Target, a type 11 methyltransferase from Spirochaeta thermophila: MREFFDRIQGYYVKRLKKFSRSPRERHLAVGWESRDAQERRFRVLLDHVPLEGGSLLDVGCGLGDLYGFLKREGVACDYTGMDILPAMVEQARTSWPEGRFMVGDVCSEDLFPPHSFDVVYASGMFNLRVKDNYAFLGRALGVFRSLARRAVVCSMLSVKSPFPEPEYFYYEVDRVRRLAEAGPWRVEVMEHYMDNDLTLVCRKGGL

Starting binder, a nanobody (VHH): DVQLVESGGGLVQPGGSLRLSCAASESLFSIDRMAWYRQGPGEQRELVAVIFSDGFTNYADSVKGRFTISRDNAKNMVYLLMSNLRPEDTAVYYCNRRRKEPWGQGTQVTVSS

Predicted structure:
């Protein structure tokens, strides 16, 4: 966990300083290849989990682009964005003054009681290479499932990626699926929306 | 570094109400998140309610609808209004910012059947 935070801070603080003042380049501050790629990931969430009228925690919210996407799509939900980097949260609040954005790490801190949100979402927070990426994912999923009443949705880089880079970790579908299976949670993994990404969808009973 | 003093506990009948208070030794304007925890006999300390500086709150399922957390940053106070109390709410109640040492002494709430 500490190793991952040190990697995240070093990587994103540098990119944030470089790209934060250009609207056309803000997706580069969070390391996304394009705005279209970012929004394709968000659409998987929207298409697979009912959000309207419910609460959503966006873990690793970055600059708040999911909030902006949901507003443009007309989705009325109780959104909360959270990021460990104060600089990201400051920019998110500047971009989206009506949104709720907080600094914190739900994986290391006891920030919310269990079942505080209907849906917990994380996109891209697992992508930087650390000592044991599967152990990191497993711990995070345990926390996310404890916080979510209905669903946990996570996107991450896939081993199917045609142009892997050494600073990133790429996940195998079968390992992710096995890691995510727990008790009453029904697990699905989506891959076909992009050639370098997978989305894990965990639903609790009847969802 | 922050010292927290809990008060307002006591003996109450089922269905009764109490208001717990938490006095902080430094300004709550600099503290993003405050919380109430409780520890029943032989149990681990559990997170009961949280409040953030912007007023956002969350509650454990067992107390939702019955407990209300609030904060007064100018007075350096955090409160827990407890209503419709049940025997299972019997515990020592603690406030803390992020489940960190040091803990206060807590305040005992006893709901007698």

The site combines a target strand carrying Arg100 and Met102 with a loop running from Glu109 to Phe117. The target's Met102, Leu111, Phe112, Pro113 and Phe117 offer nonpolar surface, while its Arg100 brings a positive charge and its Glu109 and Asp110 negative ones. The nanobody meets this site with all three CDR loops and some framework residues.

The structures here are computed, so read every effect on binding as a prediction rather than a measurement. Numbering is sequential along each chain and follows no antibody scheme. Each mutant is made from, and compared with, the best binder so far, called the reference.

## Mutant 1: Asp32→Met

Asp32→Met, in CDR1, is predicted to be very harmful. Asp32 has no stable contact with the target in the starting design, yet with methionine there the binder cannot be placed reliably. The contacts do not explain this, and the starting design remains the reference.

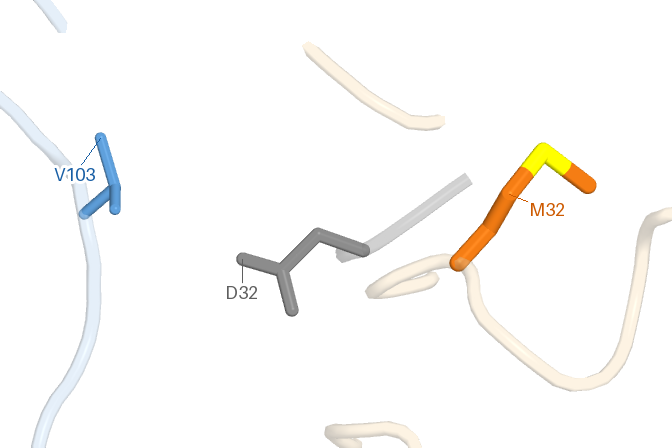
Asp32→Met is shown near target Val103, with the old side chain in gray, the new one in orange and the target residue in blue. The close-ups each come from a single predicted structure, whose polar contacts are dashed; the description keeps to bonds found in a majority of the models.

## Mutant 2: Asp54→Tyr

In CDR2, Asp54→Tyr is predicted to be harmful. The aspartate only grazes target Arg100 and Met102, and the tyrosine just as lightly brushes target Arg93, Arg100 and Phe101. The replacement probably gives up a useful negative charge near the arginines without gaining real packing in return.

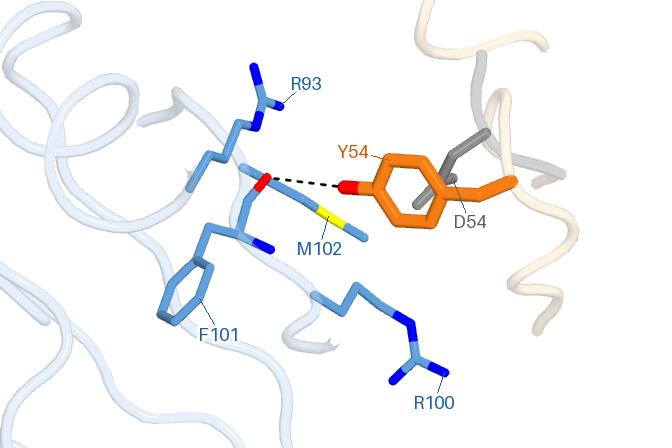
Asp54→Tyr appears with target Arg93, Arg100, Phe101 and Met102.

## Mutant 3: Phe52→Lys

The prediction for Phe52→Lys, also in CDR2, is severe harm. The phenyl ring rests against target Met102 and Phe112, whereas the lysine mutant has no dependable binding arrangement. A likely reason is that lysine removes a broad nonpolar contact and brings a charge to a surface that cannot compensate for it.

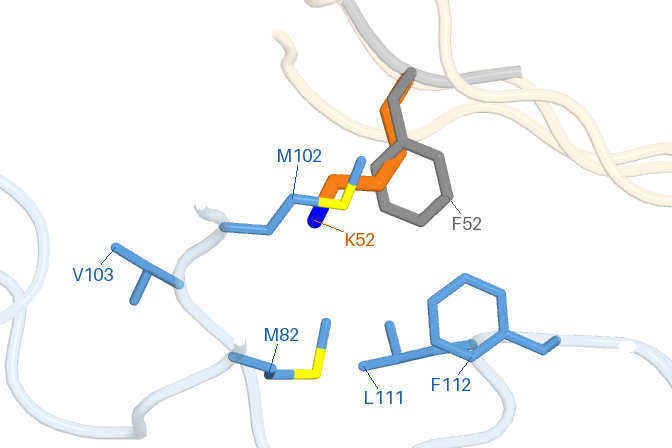
Phe52→Lys is overlaid on the earlier pose, near target Met102, Leu111 and Phe112.

## Mutant 4: Positions 33, 58 and 99

Together, Arg33→Trp, Asn58→Asp and Arg99→Asn are predicted to be very harmful. In the reference, CDR1's Arg33 hydrogen-bonds to the backbone of target Asp110 and Leu111, CDR2's Asn58 lies against target Phe112, Pro113 and Ser116, and CDR3's Arg99 forms a salt bridge with target Asp110. With three holds on the same loop altered, no convincing complex emerges, and the blame cannot be assigned to any one replacement.

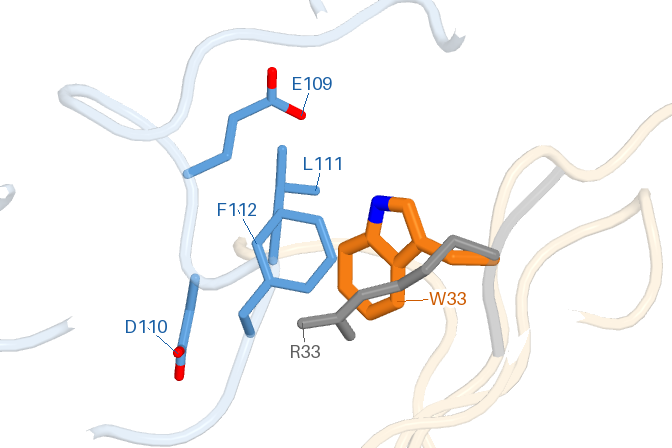
Arg33→Trp is superimposed on the earlier pose, beside target Glu109, Asp110, Leu111 and Phe112.

## Mutant 5: Positions 33, 56 and 58

The combination of Arg33→Ile, Phe56→Met and Asn58→Leu is predicted to be helpful and becomes the reference. Ile33 trades the arginine's backbone hydrogen bonds for packing against target Met102. In CDR2, Met56 keeps only target Arg100 from a set of partners that also included Met102, Phe112 and Phe117. Leu58 retains the asparagine's contacts and adds target Phe117.

Elsewhere, binder Asp32 gains a salt bridge to target Arg93 and a contact with target Met102, and binder Phe52 reaches target Arg100. The binder's Leu47 and Val50 lose their packing against target Asp110 and Pro113, respectively. A better match to the nonpolar patch may explain the gain, but the credit belongs to the set.

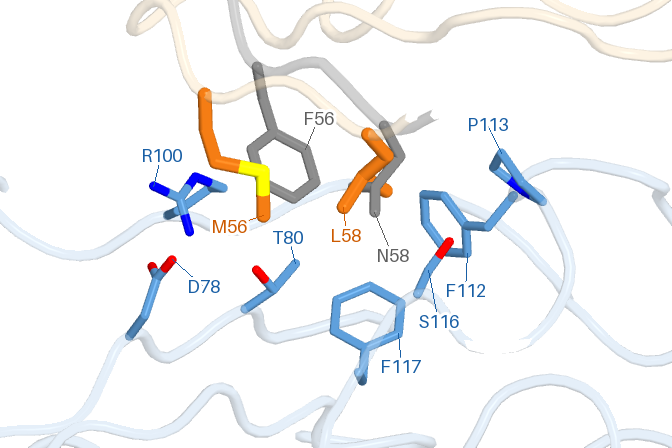
Asn58→Leu and Phe56→Met are drawn with target residues including Arg100, Phe112, Pro113 and Phe117.

## Mutant 6: Positions 54, 56 and 58

Making Asp54→Glu, Met56→Asp and Leu58→Pro at once is predicted to be highly harmful. In the reference, Asp54 now forms a salt bridge with target Arg100, Met56 leans on the same arginine, and Leu58 covers the target loop around Phe112. The mutant cannot be positioned with confidence. Lost nonpolar surface may contribute, as may backbone strain from a proline at position 58.

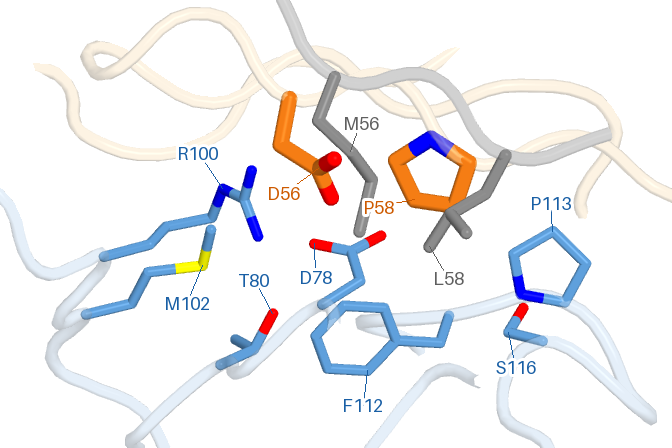
Leu58→Pro and Met56→Asp are shown near target Arg100, Met102, Phe112 and Pro113.

## Mutant 7: Thr57→Pro

Thr57→Pro, in CDR2, is predicted to be helpful and is carried forward. Neither residue makes a lasting contact with the target, so the contacts offer no explanation. Proline restricts backbone motion, and one possibility is that it steadies its binder neighbors, Met56 and Leu58, in a shape suited to the site.

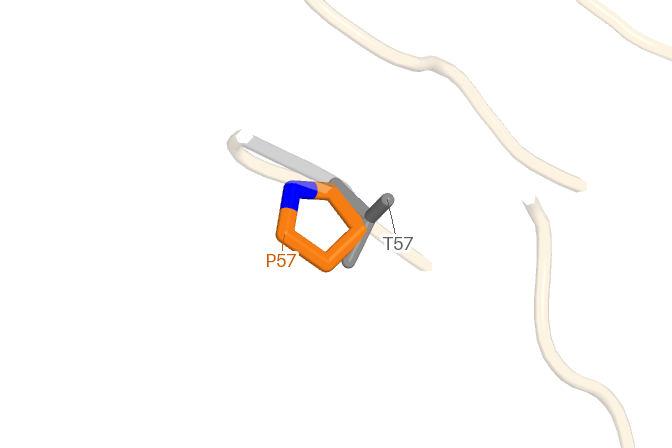
Thr57→Pro is shown with no target residue close enough to draw.

## Mutant 8: Positions 54, 59 and 98

A very harmful effect is predicted for Asp54→Thr with Tyr59→Asn and Arg98→Pro. In the reference, CDR3's Arg98 pairs with target Glu109, hydrogen-bonds to the backbone of target Val103 and rests on target Leu111. Asp54 pairs with target Arg100, while Tyr59 only skims target Pro113. The mutant yields no reliable complex, plausibly because two salt bridges go at once, though proline could also distort CDR3.

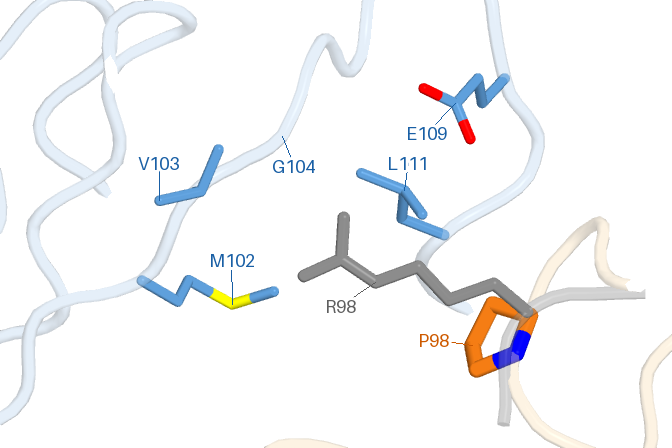
Arg98→Pro appears beside target Met102, Val103, Gly104, Glu109 and Leu111.

## Mutant 9: Positions 33, 52 and 56

Ile33→Arg, Phe52→Trp and Met56→Phe are jointly predicted to be harmful. Arg33 recovers its hydrogen bonds to the target loop's backbone, but binder positions 32 and 33 both lose target Met102. Trp52 keeps target Met102 and Phe112 and exchanges Thr80 and Arg100 for Met82, while Phe56 touches target Arg100 and Met102. Restored hydrogen bonds and larger rings evidently need not add up to a better fit.

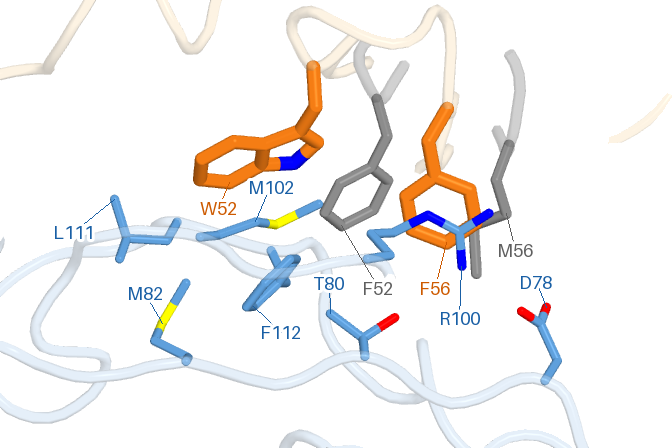
Phe52→Trp and Met56→Phe are seen with target Thr80, Met82, Arg100, Met102 and Phe112.

## Mutant 10: Positions 33, 50 and 98

The mutant carrying Ile33→Ser, Val50→Ile and Arg98→Asn is predicted to be very harmful to binding. Ser33 hardly reaches target Met102, although Ile50, in CDR2, gains packing against target Phe112. Asn98 preserves the contacts with target Val103 and Leu111 but loses the salt bridge to Glu109.

In the framework, Asp61 loses its hydrogen bond to target His115, and Lys64 no longer sits near the like-charged target Arg149. Reduced packing at position 33 and the missing salt bridge are plausible causes, though neither is tested alone.

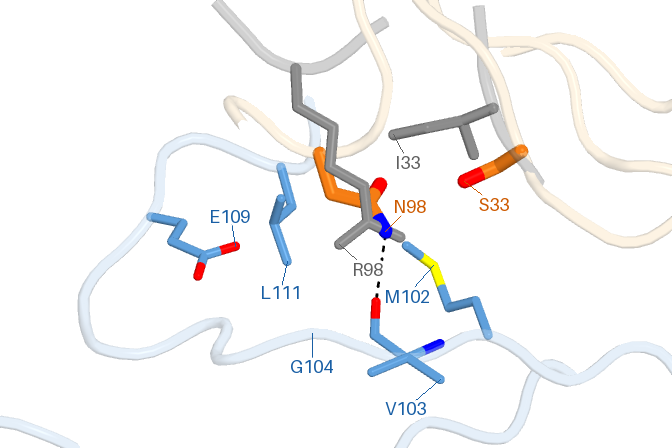
Arg98→Asn and Ile33→Ser are drawn with target Met102, Val103, Gly104, Glu109 and Leu111.

## Mutant 11: Positions 50, 52 and 58

Combining Val50→Ile, Phe52→Trp and Leu58→Tyr is predicted to be severely harmful. In the reference, Phe52 and Leu58 both press on target Phe112, and Val50 lightly touches target Leu111 and Pro113. All three side chains grow, and no trustworthy binding arrangement is found. Crowding around this short stretch of the target is a reasonable guess.

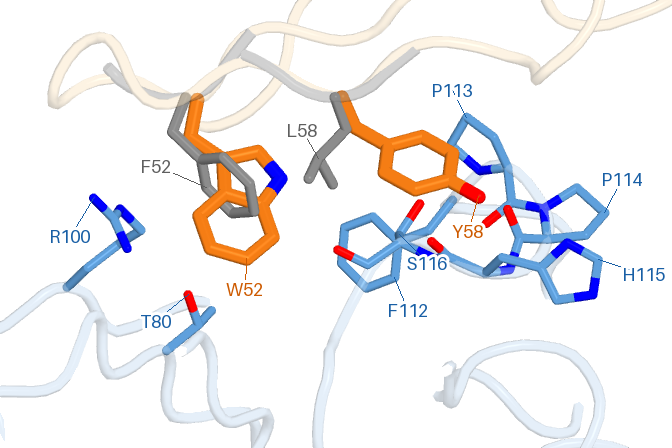
Phe52→Trp and Leu58→Tyr are laid over the earlier pose, near target Thr80, Arg100, Phe112 and Pro113.

## Mutant 12: Tyr59→Leu

Tyr59→Leu is predicted to be harmless, leaving binding about unchanged, and is not adopted. Both side chains make only glancing contact with target Pro113, which suggests that the aromatic ring at this CDR2 position adds little to the interface.

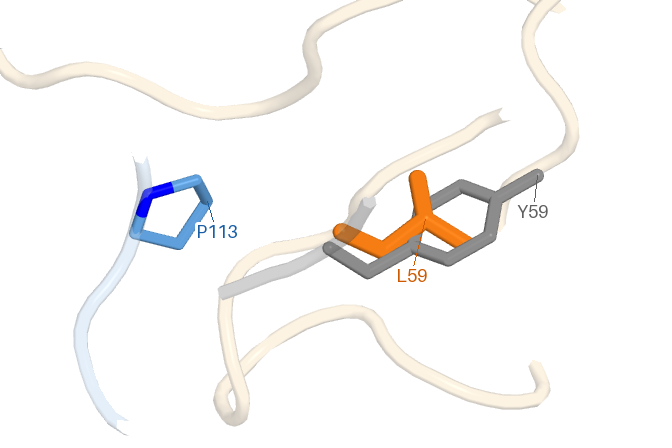
Tyr59→Leu is shown next to target Pro113.

## Mutant 13: Ile33→Leu

A helpful effect is predicted for Ile33→Leu, which joins the reference. Isoleucine packs against target Met102 alone, whereas leucine also reaches target Leu111 and Phe112. The two are equal in size and similarly nonpolar, so shape probably makes the difference: leucine branches farther from the backbone and seems better able to span the target's strand and loop.

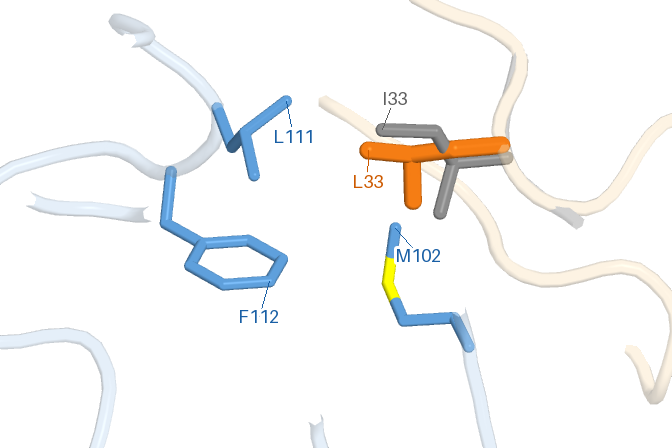
Ile33→Leu appears with target Met102, Leu111 and Phe112.

## Mutant 14: Phe29→Ser

In CDR1, Phe29→Ser is predicted to be helpful and is also kept. Neither side chain engages the target consistently, so the contacts leave the gain unexplained. An indirect effect on the shape of CDR1 is possible.

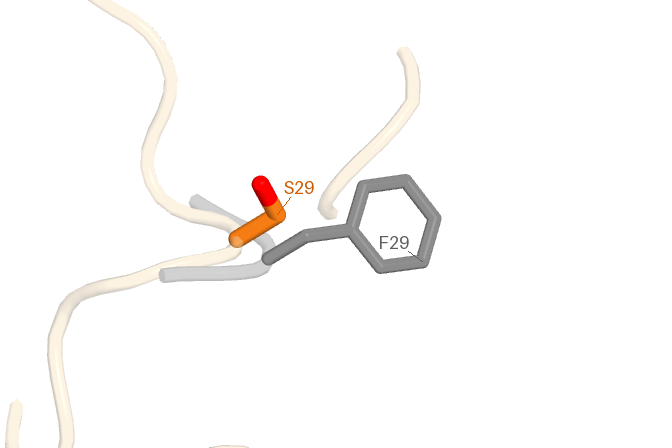
Phe29→Ser is pictured without target residues, as none lies near enough.

## Mutant 15: Positions 33, 56 and 99

Taken together, Leu33→Tyr, Met56→Tyr and Arg99→Asn are predicted to be harmful. Tyr33 keeps the leucine's partners and adds a hydrogen bond to the backbone of target Leu111. Tyr56 adds target Asp78, and binder Asp32 gains a hydrogen bond to the backbone of target Val103. However, Asn99 gives up the salt bridge with target Asp110, and binder Val50 loses its packing against target Pro113. These losses may outweigh the new contacts.

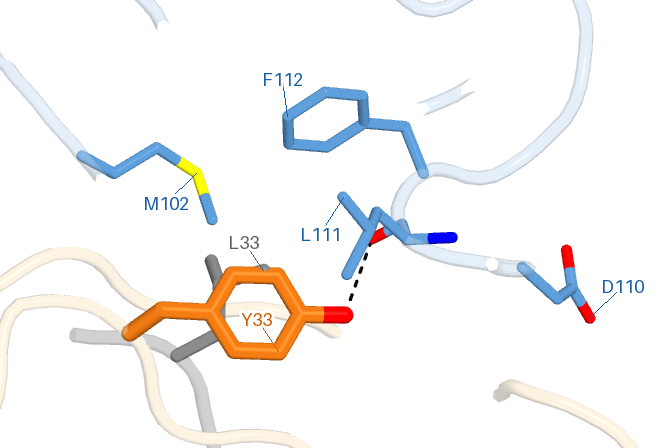
Leu33→Tyr is drawn beside target Met102, Asp110, Leu111 and Phe112.

## Mutant 16: Phe52→Ser

Phe52→Ser is predicted to be very harmful. The reference's ring lies against target Thr80, Arg100, Met102 and Phe112, while serine scarcely reaches target Arg100 and Met102. Since both lysine and uncharged serine fare badly here as single replacements, loss of the ring's packing is the likely common cause.

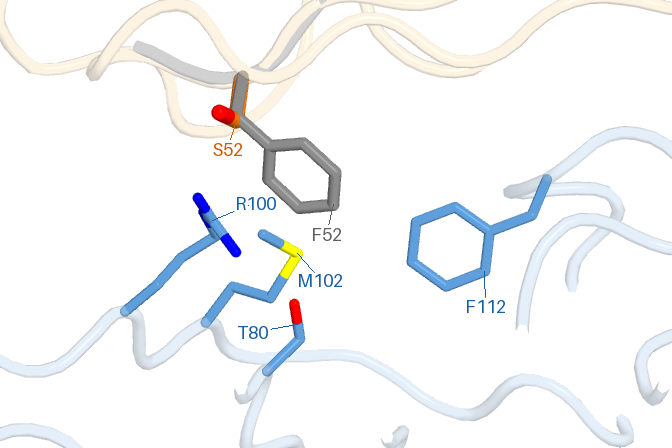
Phe52→Ser is shown with target Thr80, Arg100, Met102 and Phe112.

## The resulting design

The best design overall: DVQLVESGGGLVQPGGSLRLSCAASESLSSIDLMAWYRQGPGEQRELVAVIFSDGMPLYADSVKGRFTISRDNAKNMVYLLMSNLRPEDTAVYYCNRRRKEPWGQGTQVTVSS

Relative to the start, it carries Phe29→Ser, Arg33→Leu (by way of isoleucine), Phe56→Met, Thr57→Pro and Asn58→Leu. It is predicted to bind far better, and its interface is modeled with confidence.

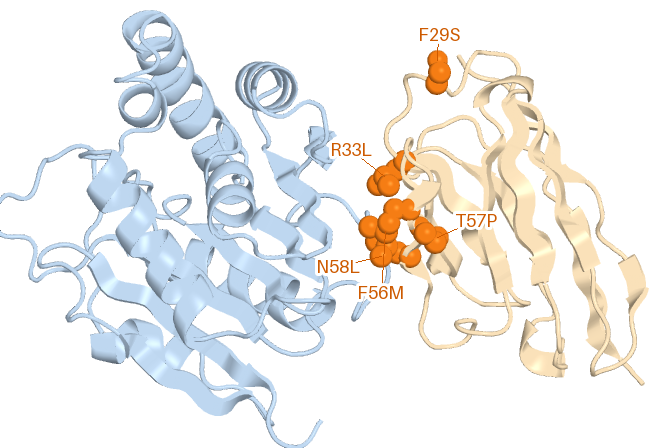
The whole final complex shows the target in pale blue and the binder in pale orange, with side chains that differ from the start as orange spheres.

## What this target wants from a binder

The predictions favor a closely fitted nonpolar center. Binder Phe52 and Leu33 cover target Met102 and Phe112, Leu58 extends the packing to target Phe117, and Met56 lies against target Arg100. Single replacements support phenylalanine at 52 and leucine at 33, whereas Met56 and Leu58 are supported only as part of a group.

Around that center, the models favor complementary charges: binder Asp32 and Asp54 facing target Arg93 and Arg100, and binder Arg98 and Arg99 facing target Glu109 and Asp110. The evidence for the binder's two arginines comes from combined mutants and is less direct. Binder Pro57 and Ser29 are also preferred, despite making no steady contact.

The predictions argue against a small polar or charged residue at binder position 52, against removing the charged partners, and against enlarging positions 50, 52 and 58 together. They also suggest caution with proline at 58 or 98, although both were tried only alongside other replacements.